User: The target is a DNA-binding protein from Clostridium, possibly just one domain of it.

Target sequence: MSKSTIVYKTREVAEMTKKPVATITNEIRKGNIKATKVGKEYLIPQIELYRFLGIETTPQDMDRELYIKDLENKIRVYEFKIKSLKNAIESVENVLRY

Starting nanobody, numbered sequentially along the chain: QVQLVESGGGLVQAGGSLRLSCAASGFTVSDANTYWYRQAPGKEREWVAAIYRVWGYTRYADSVKGRFTISRDNAKNTVYLQMNSLKPEDTAVYYCNVRYKNPSGRKEEYWGQGTQVTVSA

Predicted complex (target, then binder):
């Protein structure tokens, strides 16, 4: 995956969530938060923290995704109009050939 | 039957405060993610704040950080949005939105009717 990956230490997650570090570590041990152990520390990818917290897509990411879909729909409408005009022109050309 | 009822909107002068309420019935708010959105006339609906099921974790749009606080009262089955230091650009209809997974595993989403907030200069 070419996207950047944001990673947190256990202490950073504890600060963000207002929970003790032991609580974060326990969830990792239970398998509820997937993390990579590097030395004596756990590194928690943002995507795994968000999955655990129930954050599927951020509201800002959803707004951006909706905007992109709206633009894509507009492009499809214009492409359809262009194709329709081309077909109409071909029809006129065929009639005038005689 | 799921219902969301927003209240607490009104007219307030810049610098003032309002507290919006989203009273829920038909489900338990602590089992759901709850969001506040707003929509000003002629603009797209935009996200304002969220309180998540897990640990009551909260997030805010940059435009309201430090001024708005989302909270949850499980005893009253209600989510609140405390809005302080209000600005004219906060004028909008504010909507409560919930998303949760029912016991059968189906994801559900509901919207409230909206409550008008108007901030005068």
């Amino acid at each position: 995956m070419s996207k950047s990956t944001i990673v947190y230490k256990t202490r950073e997650v504890a600060e963000m969530t207002k929970k003790p570090v032991a609580t974060i570590t326990n969830e990792i041990r239970k398998g509820n938060i997937k993390a990579t152990k590097v030395g004596k520390e756990y590194l928690i990818p943002q995507i795994e923290l968000y999955r655990f917290l129930g954050i599927e897509t951020t509201p800002q990411d959803m707004d951006r995704e909706l905007y992109i879909k709206d633009l894509e729909n507009k492009i499809r409408v214009y492409e359809f109009k262009i194709k329709s005009l081309k077909n109409a022109i071909e029809s006129v050309e065929n009639v005038l050939r005689y | 039957q799921v219902q969301l009822v927003e209240s607490g909107g009104g007219l307030v002068q810049a610098g003032g405060s309002l507290r919006l309420s989203c009273a829920a019935s038909g489900f338990t708010v602590s089992d759901a993610n709850t969001y506040w959105y707003r929509q000003a006339p002629g603009k797209e609906r935009e996200w304002v704040a969220a309180i998540y099921r897990v640990w009551g974790y909260t997030r805010y749009a940059d435009s309201v950080k430090g001024r708005f606080t989302i909270s949850r009262d499980n005893a009253k089955n209600t989510v609140y949005l405390q809005m302080n230091s209000l600005k004219p650009e906060d004028t909008a209809v504010y909507y409560c939105n919930v998303r949760y997974k029912n016991p059968s595993g189906r994801k559900e989403e509901y919207w409230g009717q909206g409550t008008q907030v108007t901030v005068s200069a």

Reply: All structures here are computed, and every verdict on binding rests on a prediction of the interface, not a measurement.

User: The first trial mutates the nanobody's Tyr57 to Pro in CDR2 and Lys107 to Ser in CDR3. What happens?

Reply: The modelled interface deteriorates sharply, leaving no reliable pose. Tyr57 lies against the target's Met16, Thr17, Leu53 and Ile55, whereas Lys107 has no consistent partner. Proline removes the aromatic ring and constrains the backbone, making it the likelier cause. The starting design remains the running best.

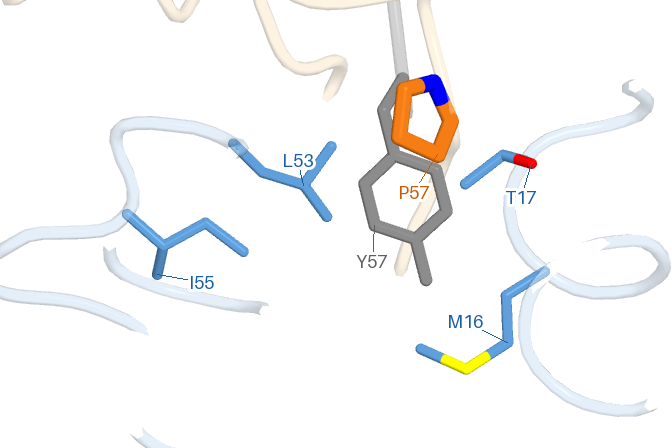
Tyr57 to Pro near Met16, Thr17, Leu53 and Ile55, with the old side chain gray, the new one orange and target residues blue. In every panel, a dashed line is a polar contact in that particular model; only those that persist from model to model count as bonds in the text.

User: What about Tyr57 to Asp with Lys107 to Arg?

Reply: This pair is predicted to be severely damaging, and no dependable pose emerges. Arginine preserves the charge at 107, but aspartate brings a negative charge to a largely nonpolar target patch, where shedding its water is probably costly.

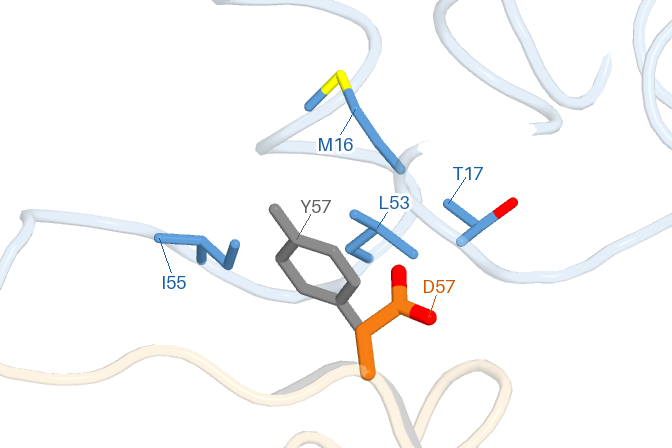
Tyr57 to Asp, overlaid on the earlier pose, beside the target's Met16, Thr17, Leu53 and Ile55.

User: And Lys107 to Arg with Arg59 to Asn, in CDR2?

Reply: The prediction is essentially level, so neither is kept. Arg59 only grazes the target's Tyr50, Ile55 and Gln60; Asn59 grazes Pro59 instead, and Arg107 brushes the target's Glu56. The pose shifts, with the binder's Tyr35 meeting the target's Met62. Since Arg107 is tolerated here, aspartate probably explains the previous result.

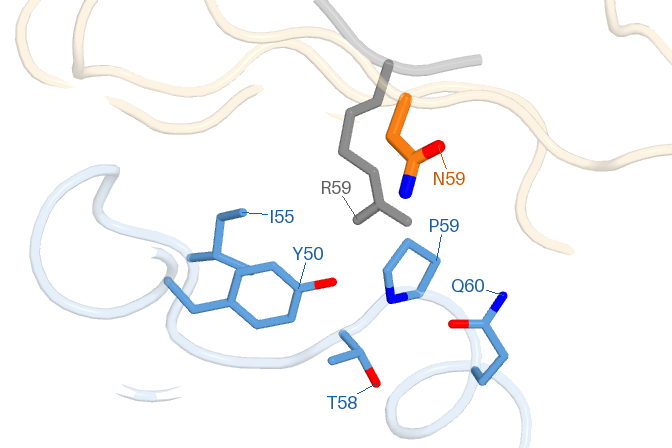
Arg59 to Asn beside the target's Tyr50, Ile55, Thr58, Pro59 and Gln60.

User: Next come Trp55 to Leu in CDR2, Arg59 to Glu and Lys107 to His.

Reply: Together they are expected to reduce affinity drastically, and the model cannot place the nanobody reliably. Trp55 spreads across the target's Thr17, Lys19, Thr23, Ile24, Glu27 and Phe52, an area leucine is too small to cover. That loss is the main suspect, though the charge reversal at 59 may contribute.

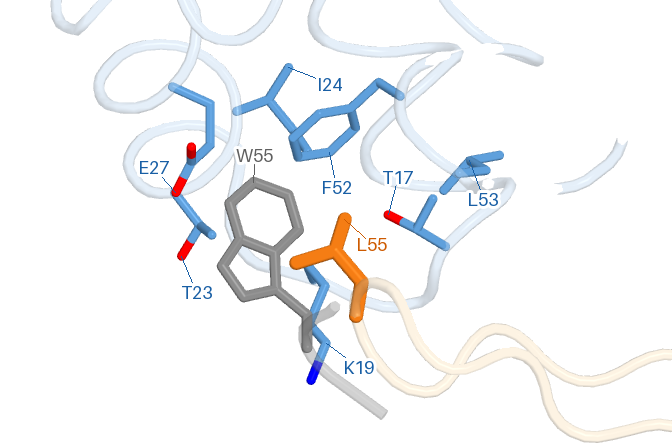
Trp55 to Leu among the target's Thr17, Lys19, Thr23, Ile24, Glu27, Phe52 and Leu53.

User: How do Arg53 to Thr, Tyr57 to Phe and Arg59 to Trp, all in CDR2, fare?

Reply: The modelled interface improves, and this becomes the running best. Unlike the loosely placed arginine, Trp59 rests firmly on the target's Tyr50, Ile55, Thr58 and Pro59, a surface suited to a broad ring. Phe57 keeps tyrosine's partners, and Thr53 skims the target's Leu53, where Arg53 had no lasting contact. The binder's Tyr35 also meets the target's Met62, and framework residues Tyr37 and Arg45 reach its Leu66. Trp59 shows the most visible change, but the three share the credit.

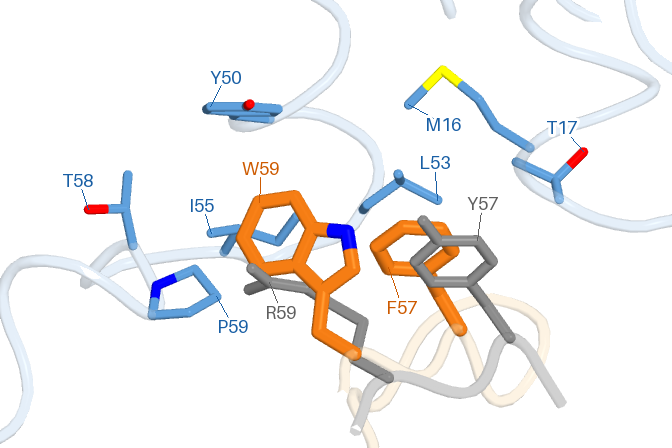
Tyr57 to Phe and Arg59 to Trp with the target's Met16, Thr17, Tyr50, Leu53, Ile55, Thr58 and Pro59.

User: From there, what do Lys107 to Arg and Glu109 to Gln do in CDR3?

Reply: They are predicted to be tolerated, without benefit, and are not carried forward. Arg107 turns a glancing contact with the target's Glu56 into a salt bridge, while Gln109 gives up one with Lys69 and merely brushes Met62. The binder's Glu44 gains contact with the target's Tyr67, but the binder's Tyr52 loses its hydrogen bond to the target's Thr57 backbone. Gains and losses may cancel.

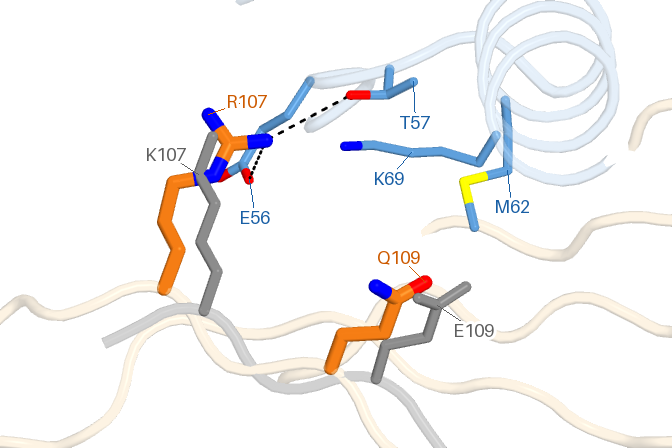
Lys107 to Arg and Glu109 to Gln near the target's Glu56, Thr57, Met62 and Lys69.

User: Suppose CDR2 takes Tyr52 to Gln and Trp59 to Gly.

Reply: That variant comes out far behind in the prediction, with no trustworthy pose. Tyr52 rests on the target's Ile55 and hydrogen-bonds to its Thr57 backbone, and Trp59 also covers Ile55. Removing both rings probably strips away too much packing.

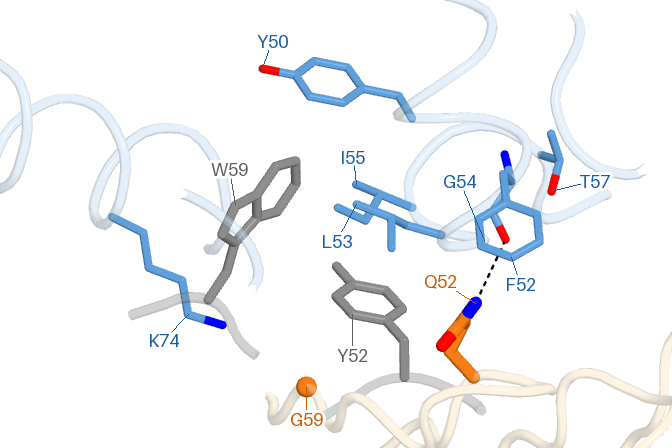
Tyr52 to Gln and Trp59 to Gly with the target's Tyr50, Phe52, Leu53, Gly54, Ile55, Thr57 and Lys74.

User: What about Tyr35 to Glu, in CDR1, with Phe57 to Leu?

Reply: The pair is predicted to impair binding heavily, and the pose becomes uncertain. Glutamate replaces a ring lying against the target's nonpolar Met62 with a charge, while leucine offers less surface to the patch around Met16 and Leu53. Either could be responsible.

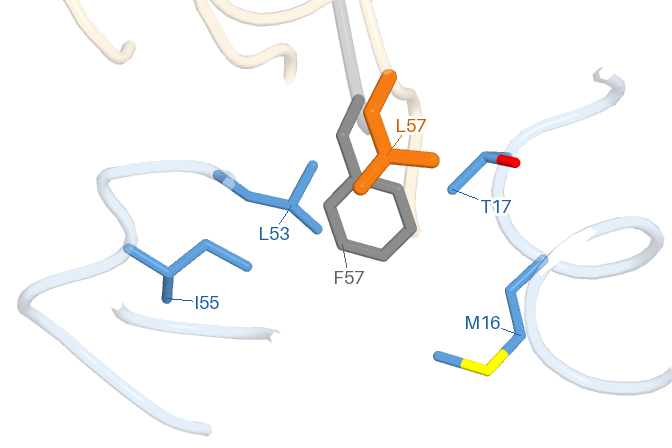
Phe57 to Leu beside the target's Met16, Thr17, Leu53 and Ile55.

User: And reverting Thr53 to Arg and Phe57 to Tyr, leaving Trp59 in place?

Reply: This comes out behind in the prediction. Both residues at 53 only skim the target's Leu53. Tyr57 still meets the target's Thr17, Leu53 and Ile55 but loses Met16, and its hydroxyl may be awkward on this patch. Trp59 therefore seems not to account for the whole earlier gain.

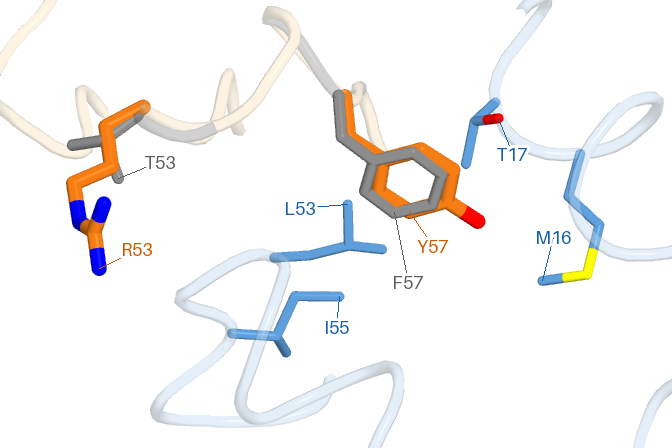
Phe57 to Tyr and Thr53 to Arg with the target's Met16, Thr17, Leu53 and Ile55.

User: The next trial pairs Phe57 to Thr with Glu109 to Ile.

Reply: These mutations are expected to reduce affinity. The short threonine hardly reaches the target's Met16, Thr17 and Leu53, and misses Ile55. Ile109 loses the salt bridge to the target's Lys69 without finding another partner. A new hydrogen bond from the binder's Tyr35 to the target's Thr57 backbone apparently cannot compensate.

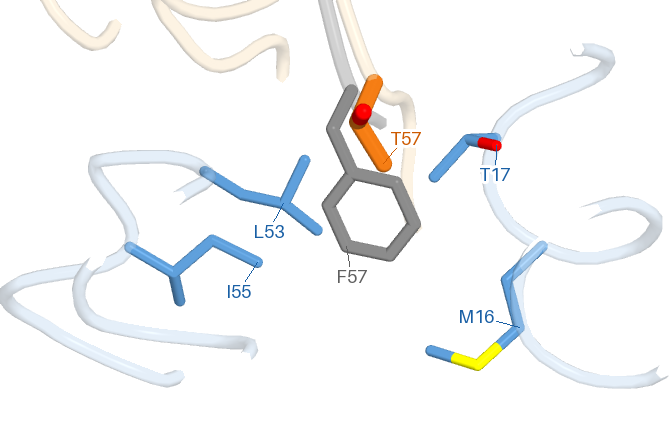
Phe57 to Thr facing the target's Met16, Thr17, Leu53 and Ile55.

User: What follows from Tyr52 to Val and Phe57 to Asp?

Reply: The modelled interface deteriorates badly, with no credible placement of the nanobody. Valine cannot make Tyr52's hydrogen bond, and aspartate again sets a charge against the target's nonpolar Met16, Leu53 and Ile55. Both plausibly contribute.

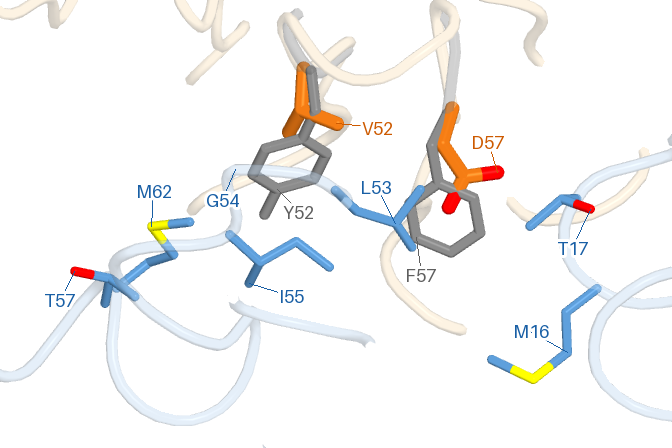
Phe57 to Asp and Tyr52 to Val, overlaid on the earlier pose, with the target's Met16, Thr17, Leu53, Gly54, Ile55, Thr57 and Met62.

User: How about Phe57 to Thr, Lys107 to His and Glu109 to Gly?

Reply: The combination is predicted to be damaging. Threonine again makes only faint contact with phenylalanine's patch, Gly109 forfeits the bridge to the target's Lys69, and the binder's Arg45 leaves Leu66. His107 settles against the target's Glu56, and the binder's Tyr35 and Arg99 engage the target's Thr57, but these gains seem too small to replace the ring.

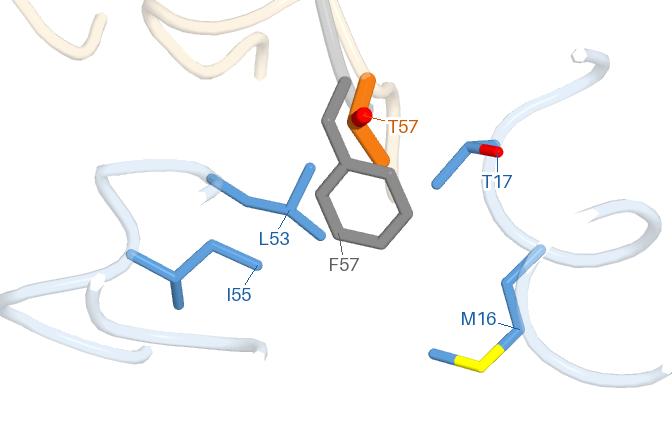
Phe57 to Thr alongside the target's Met16, Thr17, Leu53 and Ile55.

User: What do Asn97 to Leu and Glu109 to Val, both in CDR3, do?

Reply: They are predicted to improve binding, giving a new running best. Asn97 has no stable partner, but Leu97 sits against the target's Leu66, and Val109 trades the Lys69 salt bridge for contact with Met62. Nonpolar side chains plausibly suit this helix face. The binder's Tyr35 gains a hydrogen bond to the target's Thr57 backbone, Tyr37 one to Asp63, and Arg45 a salt bridge to Asp70. Ile109 found no partner earlier, so valine's contact may depend on its surroundings.

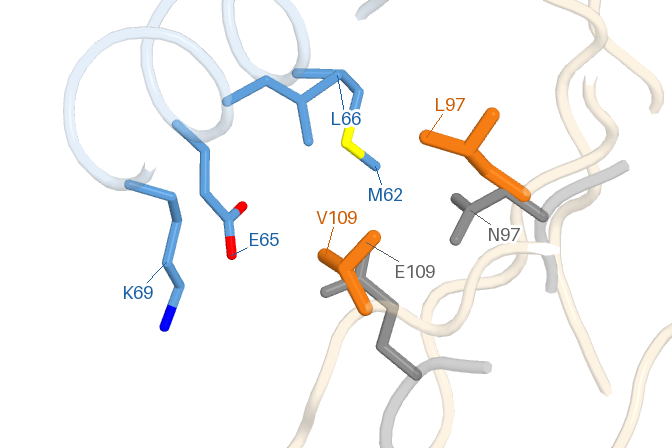
Glu109 to Val and Asn97 to Leu with the target's Met62, Glu65, Leu66 and Lys69.

User: On that design, what about Val54 to Arg, in CDR2, and Phe57 to Leu?

Reply: The modelled interface deteriorates. Arg54 retains valine's contacts with the target's Phe52 and Leu53, including a backbone-to-backbone hydrogen bond, and adds a bond to the Phe52 backbone. The binder's Tyr37 also bonds to the target's Pro59 backbone. Leu57 holds the target's Met16, Leu53 and Ile55 but loses Thr17. Poorer filling there, or the cost of confining arginine, may outweigh the extra bonds.

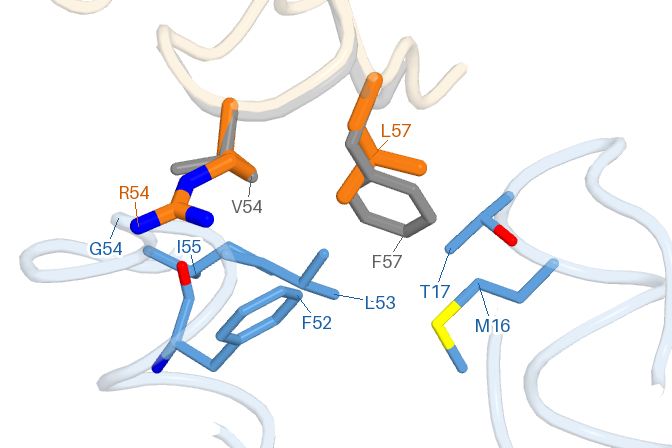
Phe57 to Leu and Val54 to Arg with the target's Met16, Thr17, Phe52, Leu53, Gly54 and Ile55.

User: And reverting Trp59 to Arg and Val109 to Glu?

Reply: Predicted affinity is reduced steeply. Of tryptophan's target partners, Arg59 keeps only Ile55. Glu109 leaves the target's Met62 and just grazes Leu66, without recovering its salt bridge. The binder's Tyr37 and Arg45 also lose Leu66, and the bridge to Asp70 disappears, suggesting that the loosening spreads to the framework.

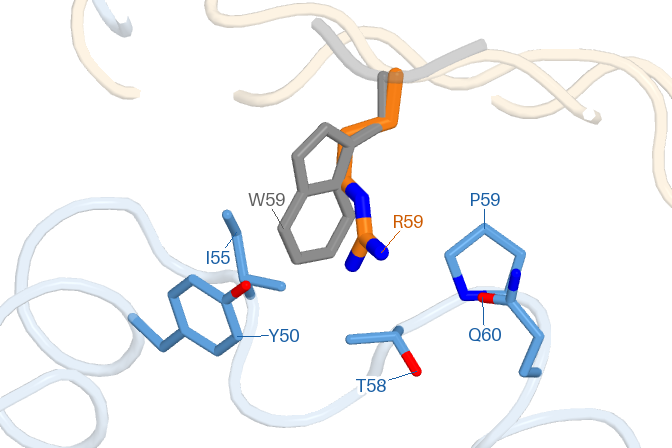
Trp59 to Arg beside the target's Tyr50, Ile55, Thr58, Pro59 and Gln60.

User: Next are Asn33 to Ile in CDR1, Thr53 to Phe and Phe57 to Tyr.

Reply: This set falls far behind in the prediction. Isoleucine cannot make Asn33's hydrogen bond to the target's Gly54 backbone. Phe53 now presses on that glycine, which threonine only skimmed, the binder's Val54 loses its backbone bond to the target's Leu53, and Tyr57 loses Met16. Nonpolar bulk probably suits this exposed backbone less well than hydrogen bonding does.

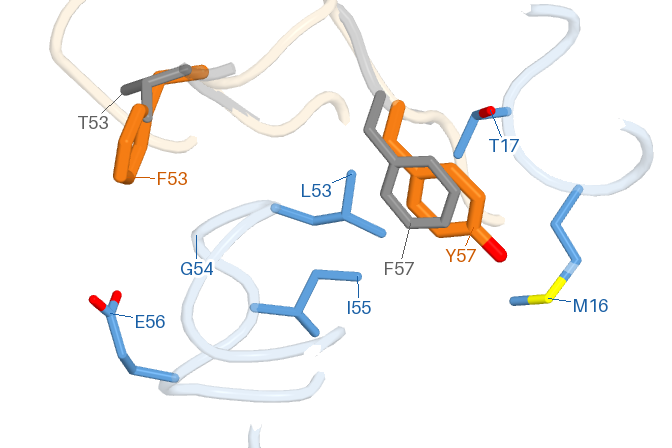
Phe57 to Tyr and Thr53 to Phe with the target's Met16, Thr17, Leu53, Gly54, Ile55 and Glu56.

User: What happens with Tyr35 to Phe and Tyr52 to His?

Reply: They are predicted to impair binding severely, and no convincing pose remains. Both tyrosines hydrogen-bond to the target's Thr57 backbone, with Tyr35 also resting on Met62 and Tyr52 on Ile55. Phenylalanine lacks the hydroxyl and histidine is shorter, so both bonds may be lost together.

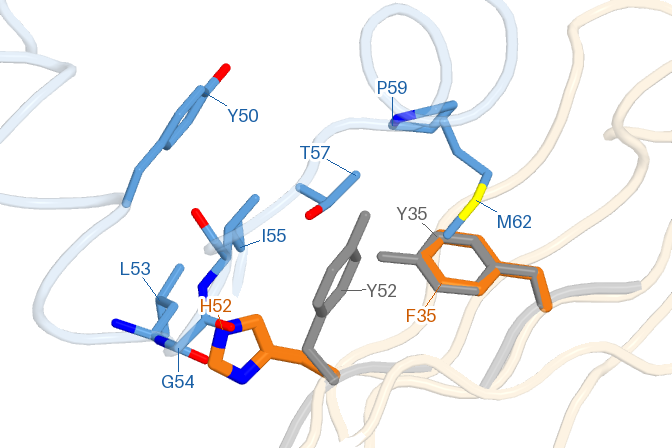
Tyr52 to His and Tyr35 to Phe, overlaid on the earlier pose, with the target's Tyr50, Leu53, Gly54, Ile55, Thr57, Pro59 and Met62.

User: What about Phe57 to Tyr with Trp59 to Arg?

Reply: The modelled interface deteriorates. Tyr57 keeps all of phenylalanine's partners this time, but Arg59 only brushes the target's Tyr50, Ile55 and Pro59, and the binder's Tyr52 loses its bond to the target's Thr57. The contacts point mainly to the missing tryptophan.

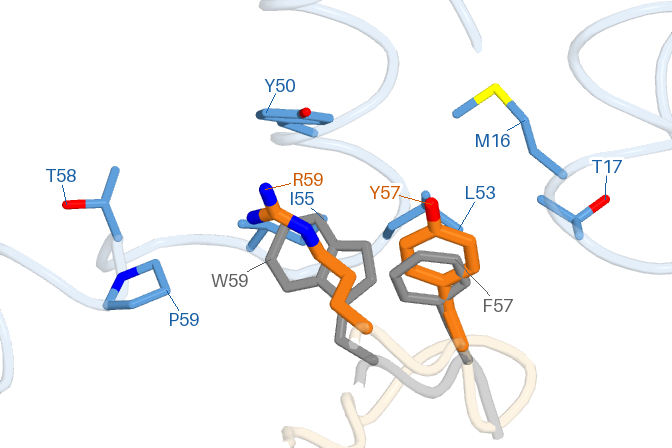
Phe57 to Tyr and Trp59 to Arg with the target's Met16, Thr17, Tyr50, Leu53, Ile55, Thr58 and Pro59.

User: And Tyr35 to Phe with Arg99 to Lys, in CDR3?

Reply: This pair is predicted to be advantageous and becomes the running best. Phe35 gives up its hydrogen bond but lies against the target's Thr57 and Met62. Lys99 leaves Thr57, keeps arginine's Met62 contact and Glu65 salt bridge, and also rests against Glu65. The binder's Asn33 gains bonds to the target's Glu56 and Thr57 backbones, perhaps using the freed space. Phe35 is thus acceptable here, which casts suspicion on His52 in the earlier pairing.

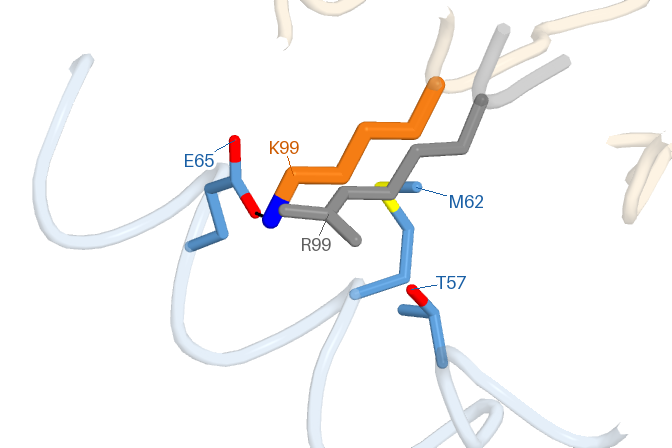
Arg99 to Lys near the target's Thr57, Met62 and Glu65.

User: Which design is best overall?

Reply: That last one, which comes out far ahead of the start in the prediction, with a confidently modelled interface. It carries Tyr35 to Phe, Arg53 to Thr, Tyr57 to Phe, Arg59 to Trp, Asn97 to Leu, Arg99 to Lys and Glu109 to Val.

Final sequence: QVQLVESGGGLVQAGGSLRLSCAASGFTVSDANTFWYRQAPGKEREWVAAIYTVWGFTWYADSVKGRFTISRDNAKNTVYLQMNSLKPEDTAVYYCLVKYKNPSGRKEVYWGQGTQVTVSA

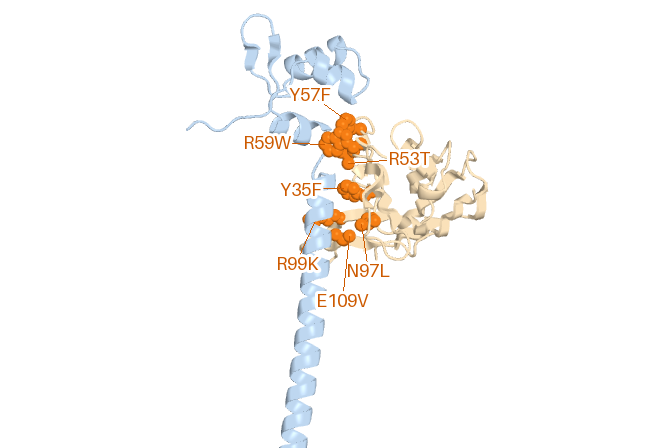
The whole final complex, with the target pale blue, the binder pale orange and side chains that differ from the start as orange spheres.

User: So what does this target want from a binder?

Reply: The predictions favor an aromatic CDR2: Trp55 across the target's Thr23, Ile24 and Phe52, Phe57 on Met16 and Leu53, and Trp59 on Tyr50 and Pro59. They also favor hydrogen bonds to the target's backbone from Leu53 to Thr57, supplied by the binder's Asn33, Tyr52 and Val54.

The target's Met62 and Leu66 suit nonpolar cover from the binder's Phe35, Tyr37, Leu97, Val109 and Trp111. Around them, the binder's Arg45, Lys99 and Lys107 pair with the target's Asp70, Glu65 and Glu56, though exchanging one salt bridge for another brings no predicted gain.

The predictions disfavor small or charged residues at binder position 57, replacing Tyr52 or either CDR2 tryptophan, and nonpolar bulk against the target's Gly54. Because the mutations come in groups, these preferences are inferences, firmest at the repeatedly varied positions 57 and 59.